The site on septicolysin posed a problem of mixed chemistry: a binder had to cover exposed tryptophan and methionine side chains on a helical surface while also satisfying the charged and amide groups between them. All structures and outcomes described here were computed, and none came from a binding experiment.

Target sequence: MNSITLGEALNNRADLQTKIAQLITRLGDNIKVQEGDAPALSPQTLKMELFAAIDALGALIERINKTNIATDFDERRKLSEALIERENLMKKRQVVQQMIDKASENSNRYSMSEIKFISVVNVEALSKEYDQLSKLWRELDNQIQAINWRTELL

Starting minibinder, 85 residues: SAIERGKELYRRVKGKPKAQKIVYMAFSQYKNLALKFKDDKKFREEAYEEALEKVEEGEKEVGEEAKEDIEELKRIIEELDEELQ

A model of the two together, with the target as the first chain:
């Protein structure tokens, strides 16, 4: 079998990253043994497997990047651009959440008799903005995932 | 774990394109969002509900041969939500 979807490739990338982490741990655990013992696994074999996995990951990432750049998202945007927009929506959403958290925080008054802190932002408006950013993110993400599923990895 | 069960289900349904799409769209997306944004409870809850909606829609689309797979998918998603509480 020869072709996979972009969605499958993204899952394979995650699996390779996990495998590499596991191989790094196993390699480290098998570098030294107590005098008189043998390692449970050969470091030379583990290193060979690890380097092969690293090479495979790099090749997969290159194909994913090429596919993201070449794939249309809509009439105006490539998939790579939509991915950046999705990330930006989430960052903005996190900023709004942080503002809400800060405005809602029960202030620790370090001088109870002299200085009082008050909120200068409208929490209700921020909450509505948070909800709108979440909605836009979800709508964009659903479109991205549908494209990932139907797009053949280049 | 729920994540490993979901990955296993995805592999098992490779011969069933409609079911595999539903597993991808519901489970993979929910897992990725919930792990990436685990400290954002409101967003995780929204992602969970959307995943259940996708399962429900998928139940209407699959044939009899995949109904057990979609029922297992729902249980896996519910189990992952419980693990993330």
């Amino acid at each position: 079998m020869n072709s996979i979807t972009l969605g499958e490739a993204l899952n394979n990338r995650a699996d390779l990253q996990t495998k590499i982490a596991q191989l790094i741990t196993r390699l480290g655990d098998n570098i030294k043994v107590q005098e008189g013992d043998a390692p449970a696994l050969s470091p030379q074999t583990l290193k060979m497997e690890l380097f092969a996995a690293i090479d495979a990951l790099g090749a997969l990432i290159e194909r994913i990047n090429k596919t993201n750049i070449a794939t249309d998202f809509d009439e105006r945007r490539k998939l790579s651009e939509a991915l950046i927009e999705r990330e930006n929506l989430m960052k903005k959403r996190q900023v709004v959440q942080q503002m809400i958290d800060k405005a809602s925080e029960n202030s620790n008054r370090y001088s109870m008799s002299e200085i009082k802190f008050i909120s200068v932002v409208n929490v209700e408006a921020l909450s509505k903005e948070y909800d709108q950013l979440s909605k836009l993110w979800r709508e964009l993400d659903n479109q991205i995932q549908a494209i990932n599923w139907r797009t053949e990895l280049l | 774990s729920a994540i490993e069960r979901g990955k296993e289900l995805y592999r098992r349904v490779k011969g069933k394109p409609k079911a595999q799409k539903i597993v991808y769209m519901a489970f993979s997306q929910y897992k990725n969002l919930a792990l990436k944004f685990k400290d954002d409870k409101k967003f995780r809850e929204e992602a969970y509900e959307e995943a259940l909606e996708k399962v429900e829609e998928g139940e209407k689309e699959v044939g009899e041969e995949a109904k057990e797979d979609i029922e297992e998918l729902k249980r896996i998603i519910e189990e992952l939500d419980e693990e993330l509480q």

In the starting model, the binder's second helix lay along target W137, Q145 and W149. Its first helix reached target E8 and D15, while a loop and the third helix met target M90, R93, Y130 and R138. Each variant was made from the running best and compared with it.

The first variant combined Q20W and M25V in the second helix, and predicted affinity decreased. Binder Q20 had rested against target W149, and M25 against target Q145 and A146. The variant could not be placed reliably, and the effects of the bulky indole and the shorter, branched valine could not be separated.

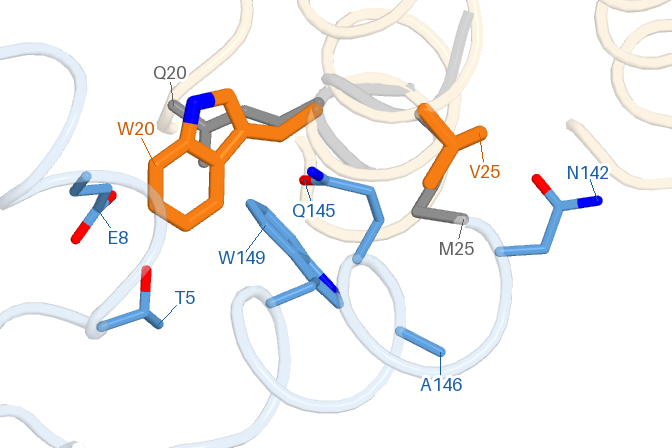
Q20W and M25V laid onto the earlier pose near target Q145, A146 and W149, with old side chains in gray, new ones in orange and target residues in blue. In every panel, a dashed line is a polar contact in that particular model; a bond that most other predictions lack is treated as absent in the text.

Q20I, made alone, also brought a predicted loss. The glutamine had touched target W149, but no dependable pose emerged with isoleucine. Extra hydrophobicity at this position apparently did not pay, despite the neighbouring tryptophan.

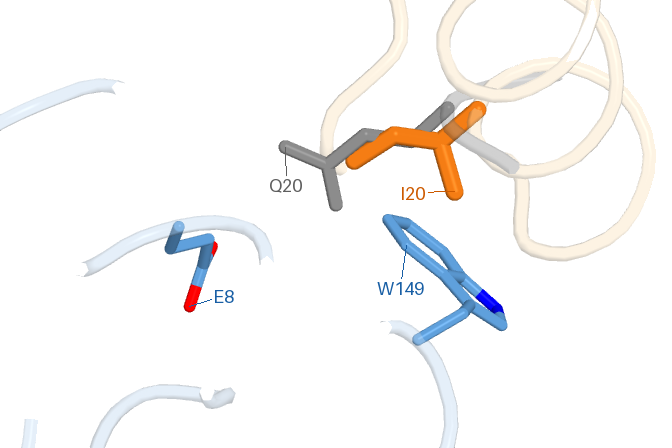
Q20I beside target E8 and W149.

Pairing S28T with E46Y was expected to reduce affinity sharply. Binder S28 had only grazed target N11, whereas E46, in the third helix, had formed a salt bridge with target R138 while lying near the like-charged D131. Losing that bridge may have mattered, but the new arrangement was uncertain and neither replacement was isolated.

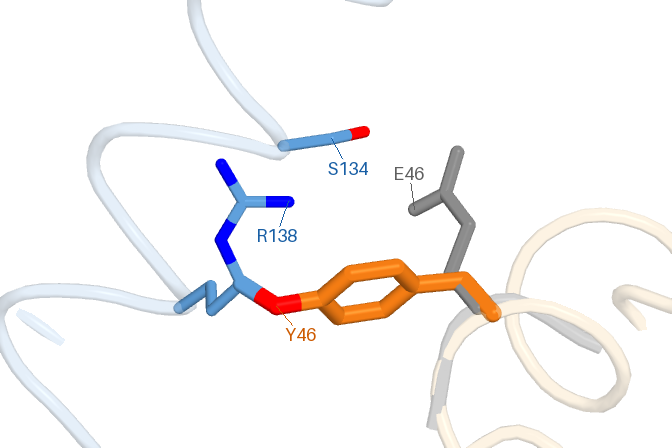
E46Y with target S134 and R138.

With S28N in the second helix, predicted affinity increased. Where serine had scarcely reached target N11, asparagine formed a hydrogen bond with it, probably because the longer amide side chain spanned the gap. Although binder Q20 no longer lay against target W149, this variant became the running best.

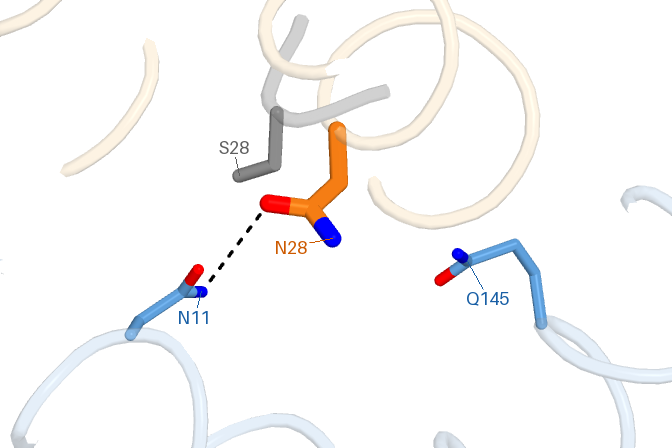
S28N with target N11 and Q145.

Y24F, a helical turn away, gave a predicted gain and was also carried forward. Tyrosine had covered target G7, Q145 and W149 and hydrogen-bonded to Q145. Phenylalanine gave up that bond, kept the packing and additionally reached target N148. The ring may have settled more snugly without a hydroxyl to accommodate.

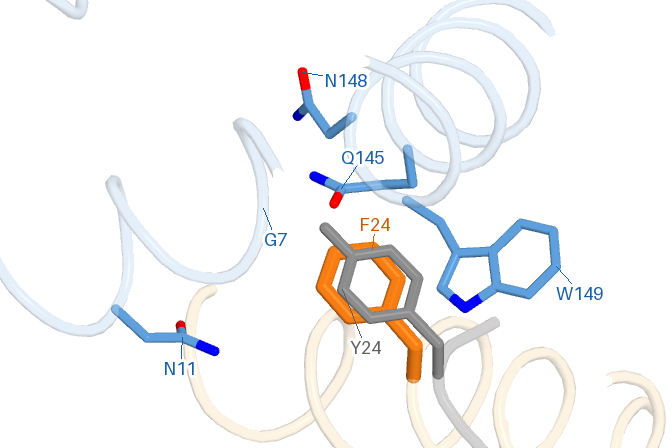
Y24F among target G7, Q145, N148 and W149.

The loop replacement D40Y left the binder much less likely to bind, by the model. Aspartate had formed a salt bridge with target R93, which a neutral, bulky tyrosine could not reproduce. That offered a plausible explanation, although the variant had no trustworthy pose.

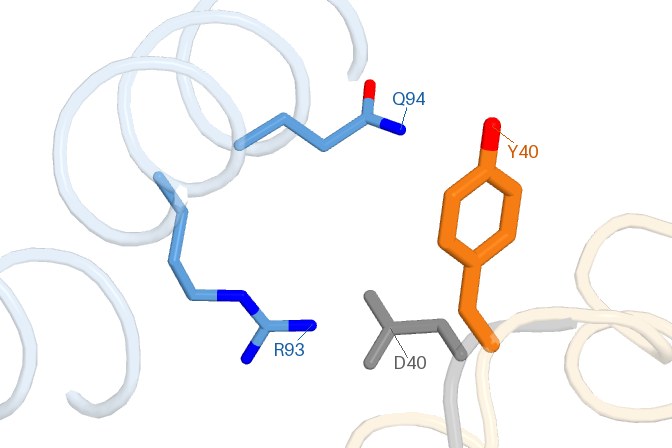
D40Y near target R93 and Q94.

F24T caused a large predicted loss. The phenyl ring had spanned target G7, Q145, N148 and W149, and with threonine the binding geometry became uncertain. A small, branched side chain presumably could not fill the space over the glycine as either aromatic residue had.

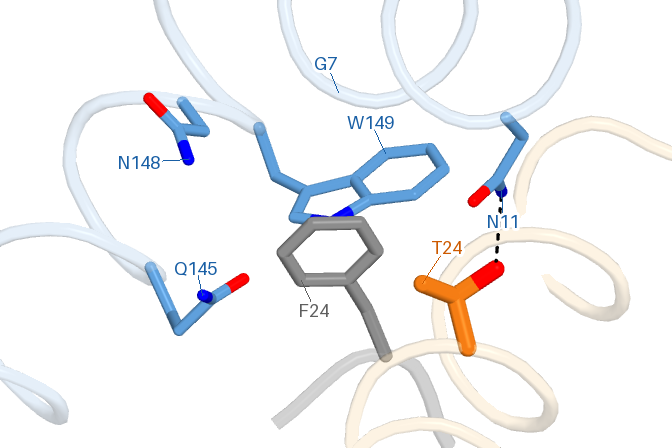
F24T among target G7, Q145, N148 and W149.

When K21E and Q29K were introduced together in the second helix, predicted affinity decreased steeply. Binder position 21 stayed against target W149. Q29 had hydrogen-bonded to target D141 and N142, and lysine kept the N142 bond, formed a salt bridge with D141 and touched Q145. Elsewhere, binder Y10 gained a hydrogen bond to target E8, but binder K14 lost its bridge to E8, and M25 and K54 lost contact with target N142. A new ion pair thus did not guarantee a better interface.

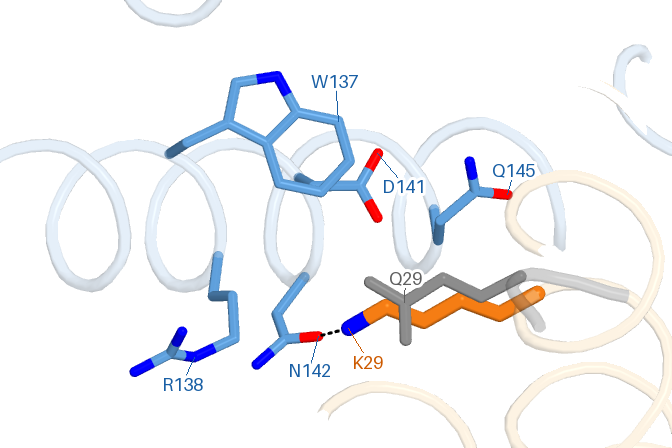
Q29K with target D141, N142 and Q145.

M25E was expected to hurt considerably. Methionine had lain across target N142, Q145 and A146, and no reliable placement was found with glutamate. The likely difficulty was the cost of stripping water from a carboxylate where a flexible, nonpolar chain had fitted.

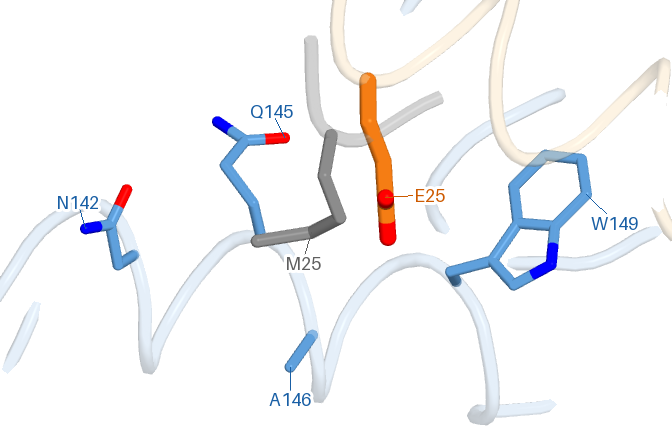
M25E facing target N142, Q145 and A146.

K21E on its own produced a predicted loss. Glutamate still touched target W149, and binder Y10 again bonded to target E8, but the binder lost the K14 bridge to E8 and the M25 contact with N142. Reversing the charge may have shifted these neighbours. The steeper decline of the earlier pair suggested that Q29K had added harm there.

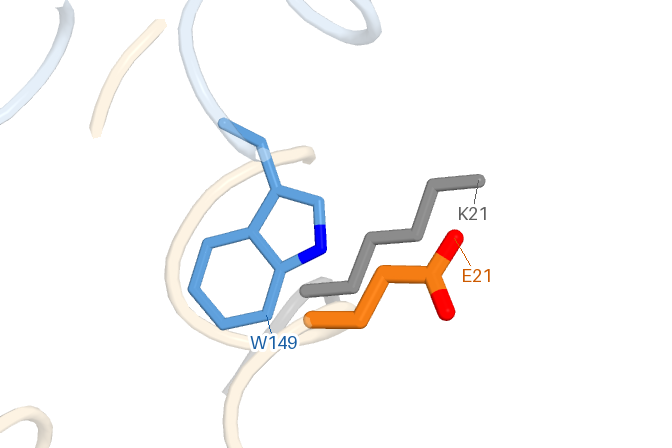
K21E against target W149.

For Q29Y with E46Y, predicted affinity fell markedly. The replacements removed an amide bonded to target D141 and N142 and a carboxylate paired with target R138, leaving the pose unresolved. Both variants containing E46Y fared poorly, but each carried another change that could have been responsible.

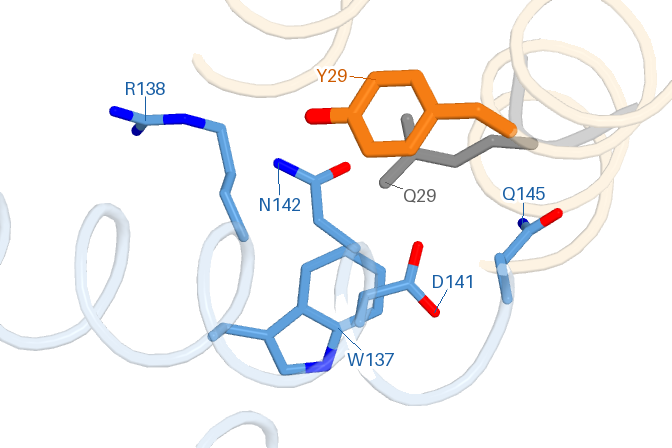
Q29Y near target D141, N142 and Q145.

The third-helix pair E46K and E50S was expected to reduce affinity greatly. Both glutamates had formed salt bridges with target R138, and E50 had also hydrogen-bonded to target N142. No convincing complex emerged, possibly because the arginine lost its acidic partners and faced a positive lysine instead.

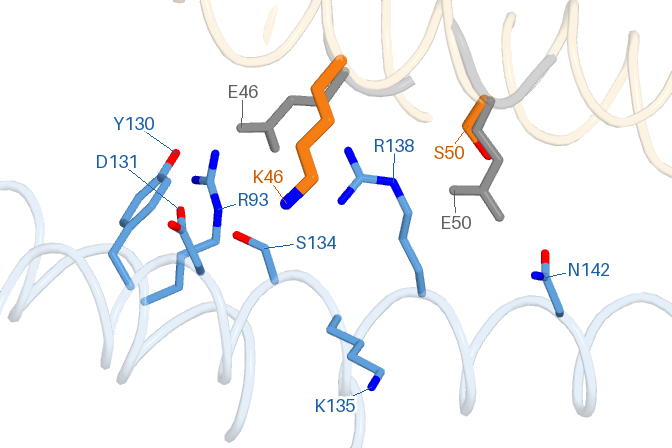
E46K and E50S laid onto the earlier pose near target R93, D131, R138 and N142.

Combining N28H with F37L made binding far less likely, by the model. Binder N28 had supplied the hydrogen bond to target N11, and F37, in the loop, had covered target M90. Histidine may have spoiled the bond, or leucine the coverage, but the modelled complex was too uncertain to tell.

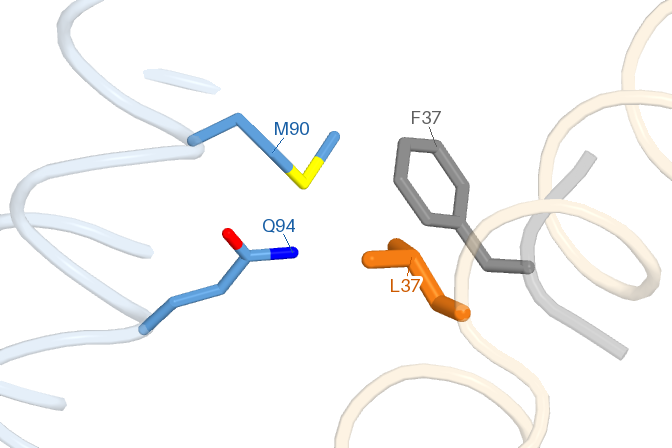
F37L beside target M90 and Q94.

K42N, in the third helix, was expected to hurt. Lysine had leaned on target Y130, whereas asparagine made no persistent contact with the target. The long aliphatic stem of lysine probably provided a reach that the short amide lacked.

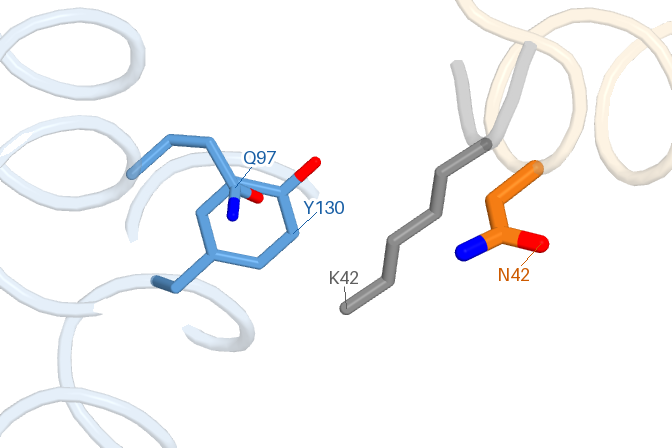
K42N with target Q97 and Y130.

Predicted affinity decreased with K21Q. Glutamine lay against target W149 as lysine had, and binder Y10 gained a hydrogen bond to target E8, so the contacts did not explain the result. Taken with K21E, it hinted that a positive charge was preferred beside the electron-rich indole.

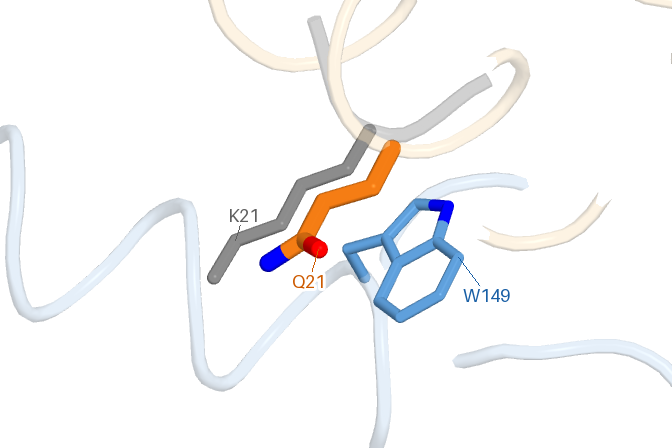
K21Q against target W149.

P17Y, early in the second helix, led to a large predicted loss. Proline had only brushed target W149. Tyrosine packed against it, but binder F24 lost contact with target N148, and M25 with target N142. The added ring may have displaced the helix from its seat.

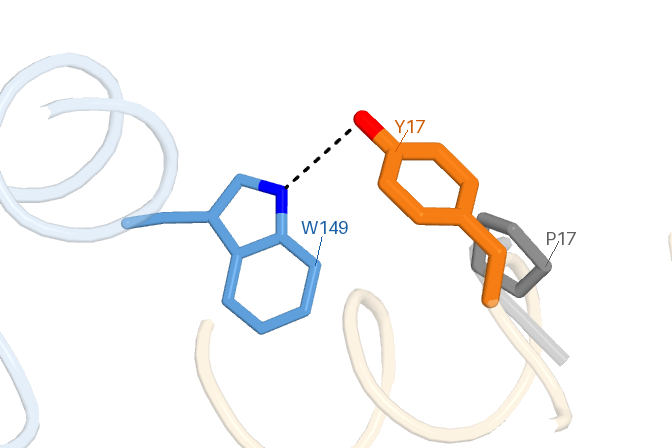
P17Y beside target W149.

Together, K21I and A47P were expected to reduce affinity severely. Binder K21 had contacted target W149, while A47 had hardly touched target R138. The variant could not be positioned with confidence. Proline, lacking a backbone amide hydrogen, may have disrupted the third helix, though losing the lysine could also have contributed.

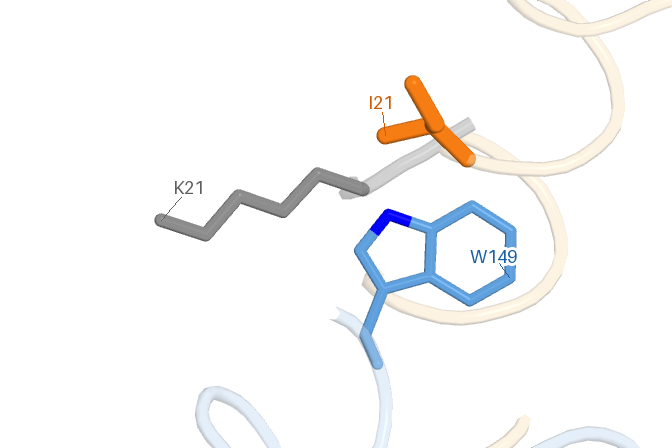
K21I next to target W149.

V13T with E50Q yielded a predicted gain and became the running best. Binder position 13, in the first helix, had no stable target contact before or after. Q50 still lay against target R138 but lacked the glutamate's salt bridge and its hydrogen bond to target N142. Binder E46 also lost its bridge to R138, and at target E8 a hydrogen bond from Y10 replaced the bridge from K14. These contacts did not readily explain the gain, and neither replacement could be credited alone.

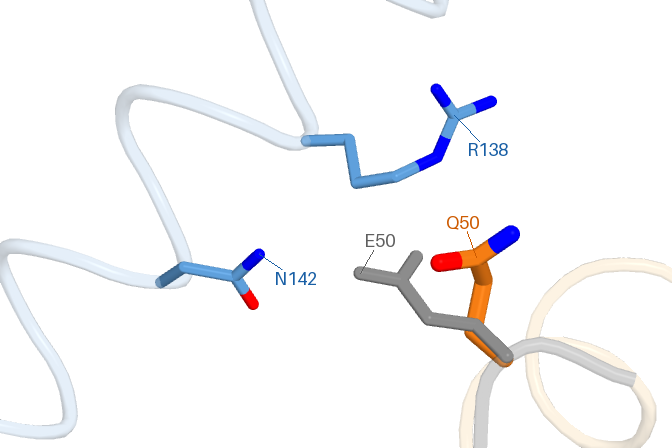
E50Q with target R138 and N142.

The best design overall carried V13T, Y24F, S28N and E50Q. It had a confidently modelled interface, and its predicted affinity was far higher than that of the starting design.

Final sequence: SAIERGKELYRRTKGKPKAQKIVFMAFNQYKNLALKFKDDKKFREEAYEQALEKVEEGEKEVGEEAKEDIEELKRIIEELDEELQ

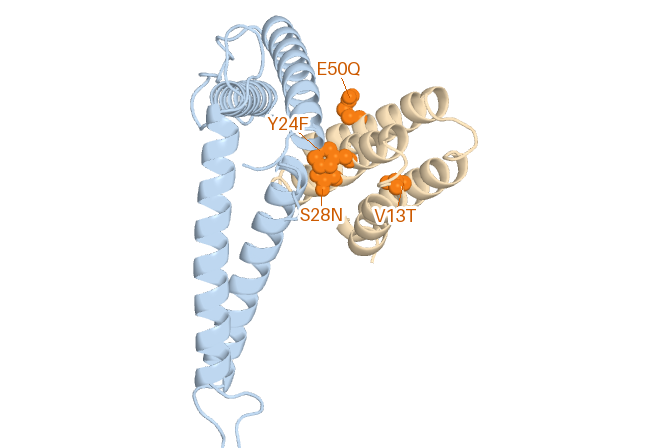
The whole final complex, with the target in pale blue, the binder in pale orange and the side chains that differ from the start as orange spheres.

Overall, the predictions favored an interface centred on the binder's second helix: a phenyl ring at position 24 over target G7, Q145, N148 and W149, methionine at 25, lysine at 21 beside target W149, and amides at 28 and 29 bonded to target N11 and D141. Hydrophobic binder residues L33, F37 and F43 covered target M90 and W137, though none was varied alone, and the long K42 reached target Y130. Near target R93 and R138, the favored design kept acidic D40 and E46, with E46 finally bridging to R93, but accepted a neutral glutamine at 50 alongside T13.

The predictions disfavored adding hydrophobic bulk at binder positions 17 or 20, replacing the ring at 24 with a small side chain, placing an acid at 25, removing the positive charge at 21, exchanging D40 for an aromatic residue or shortening K42. They also argued against judging a replacement by one new contact, since that contact could come with losses elsewhere along the interface.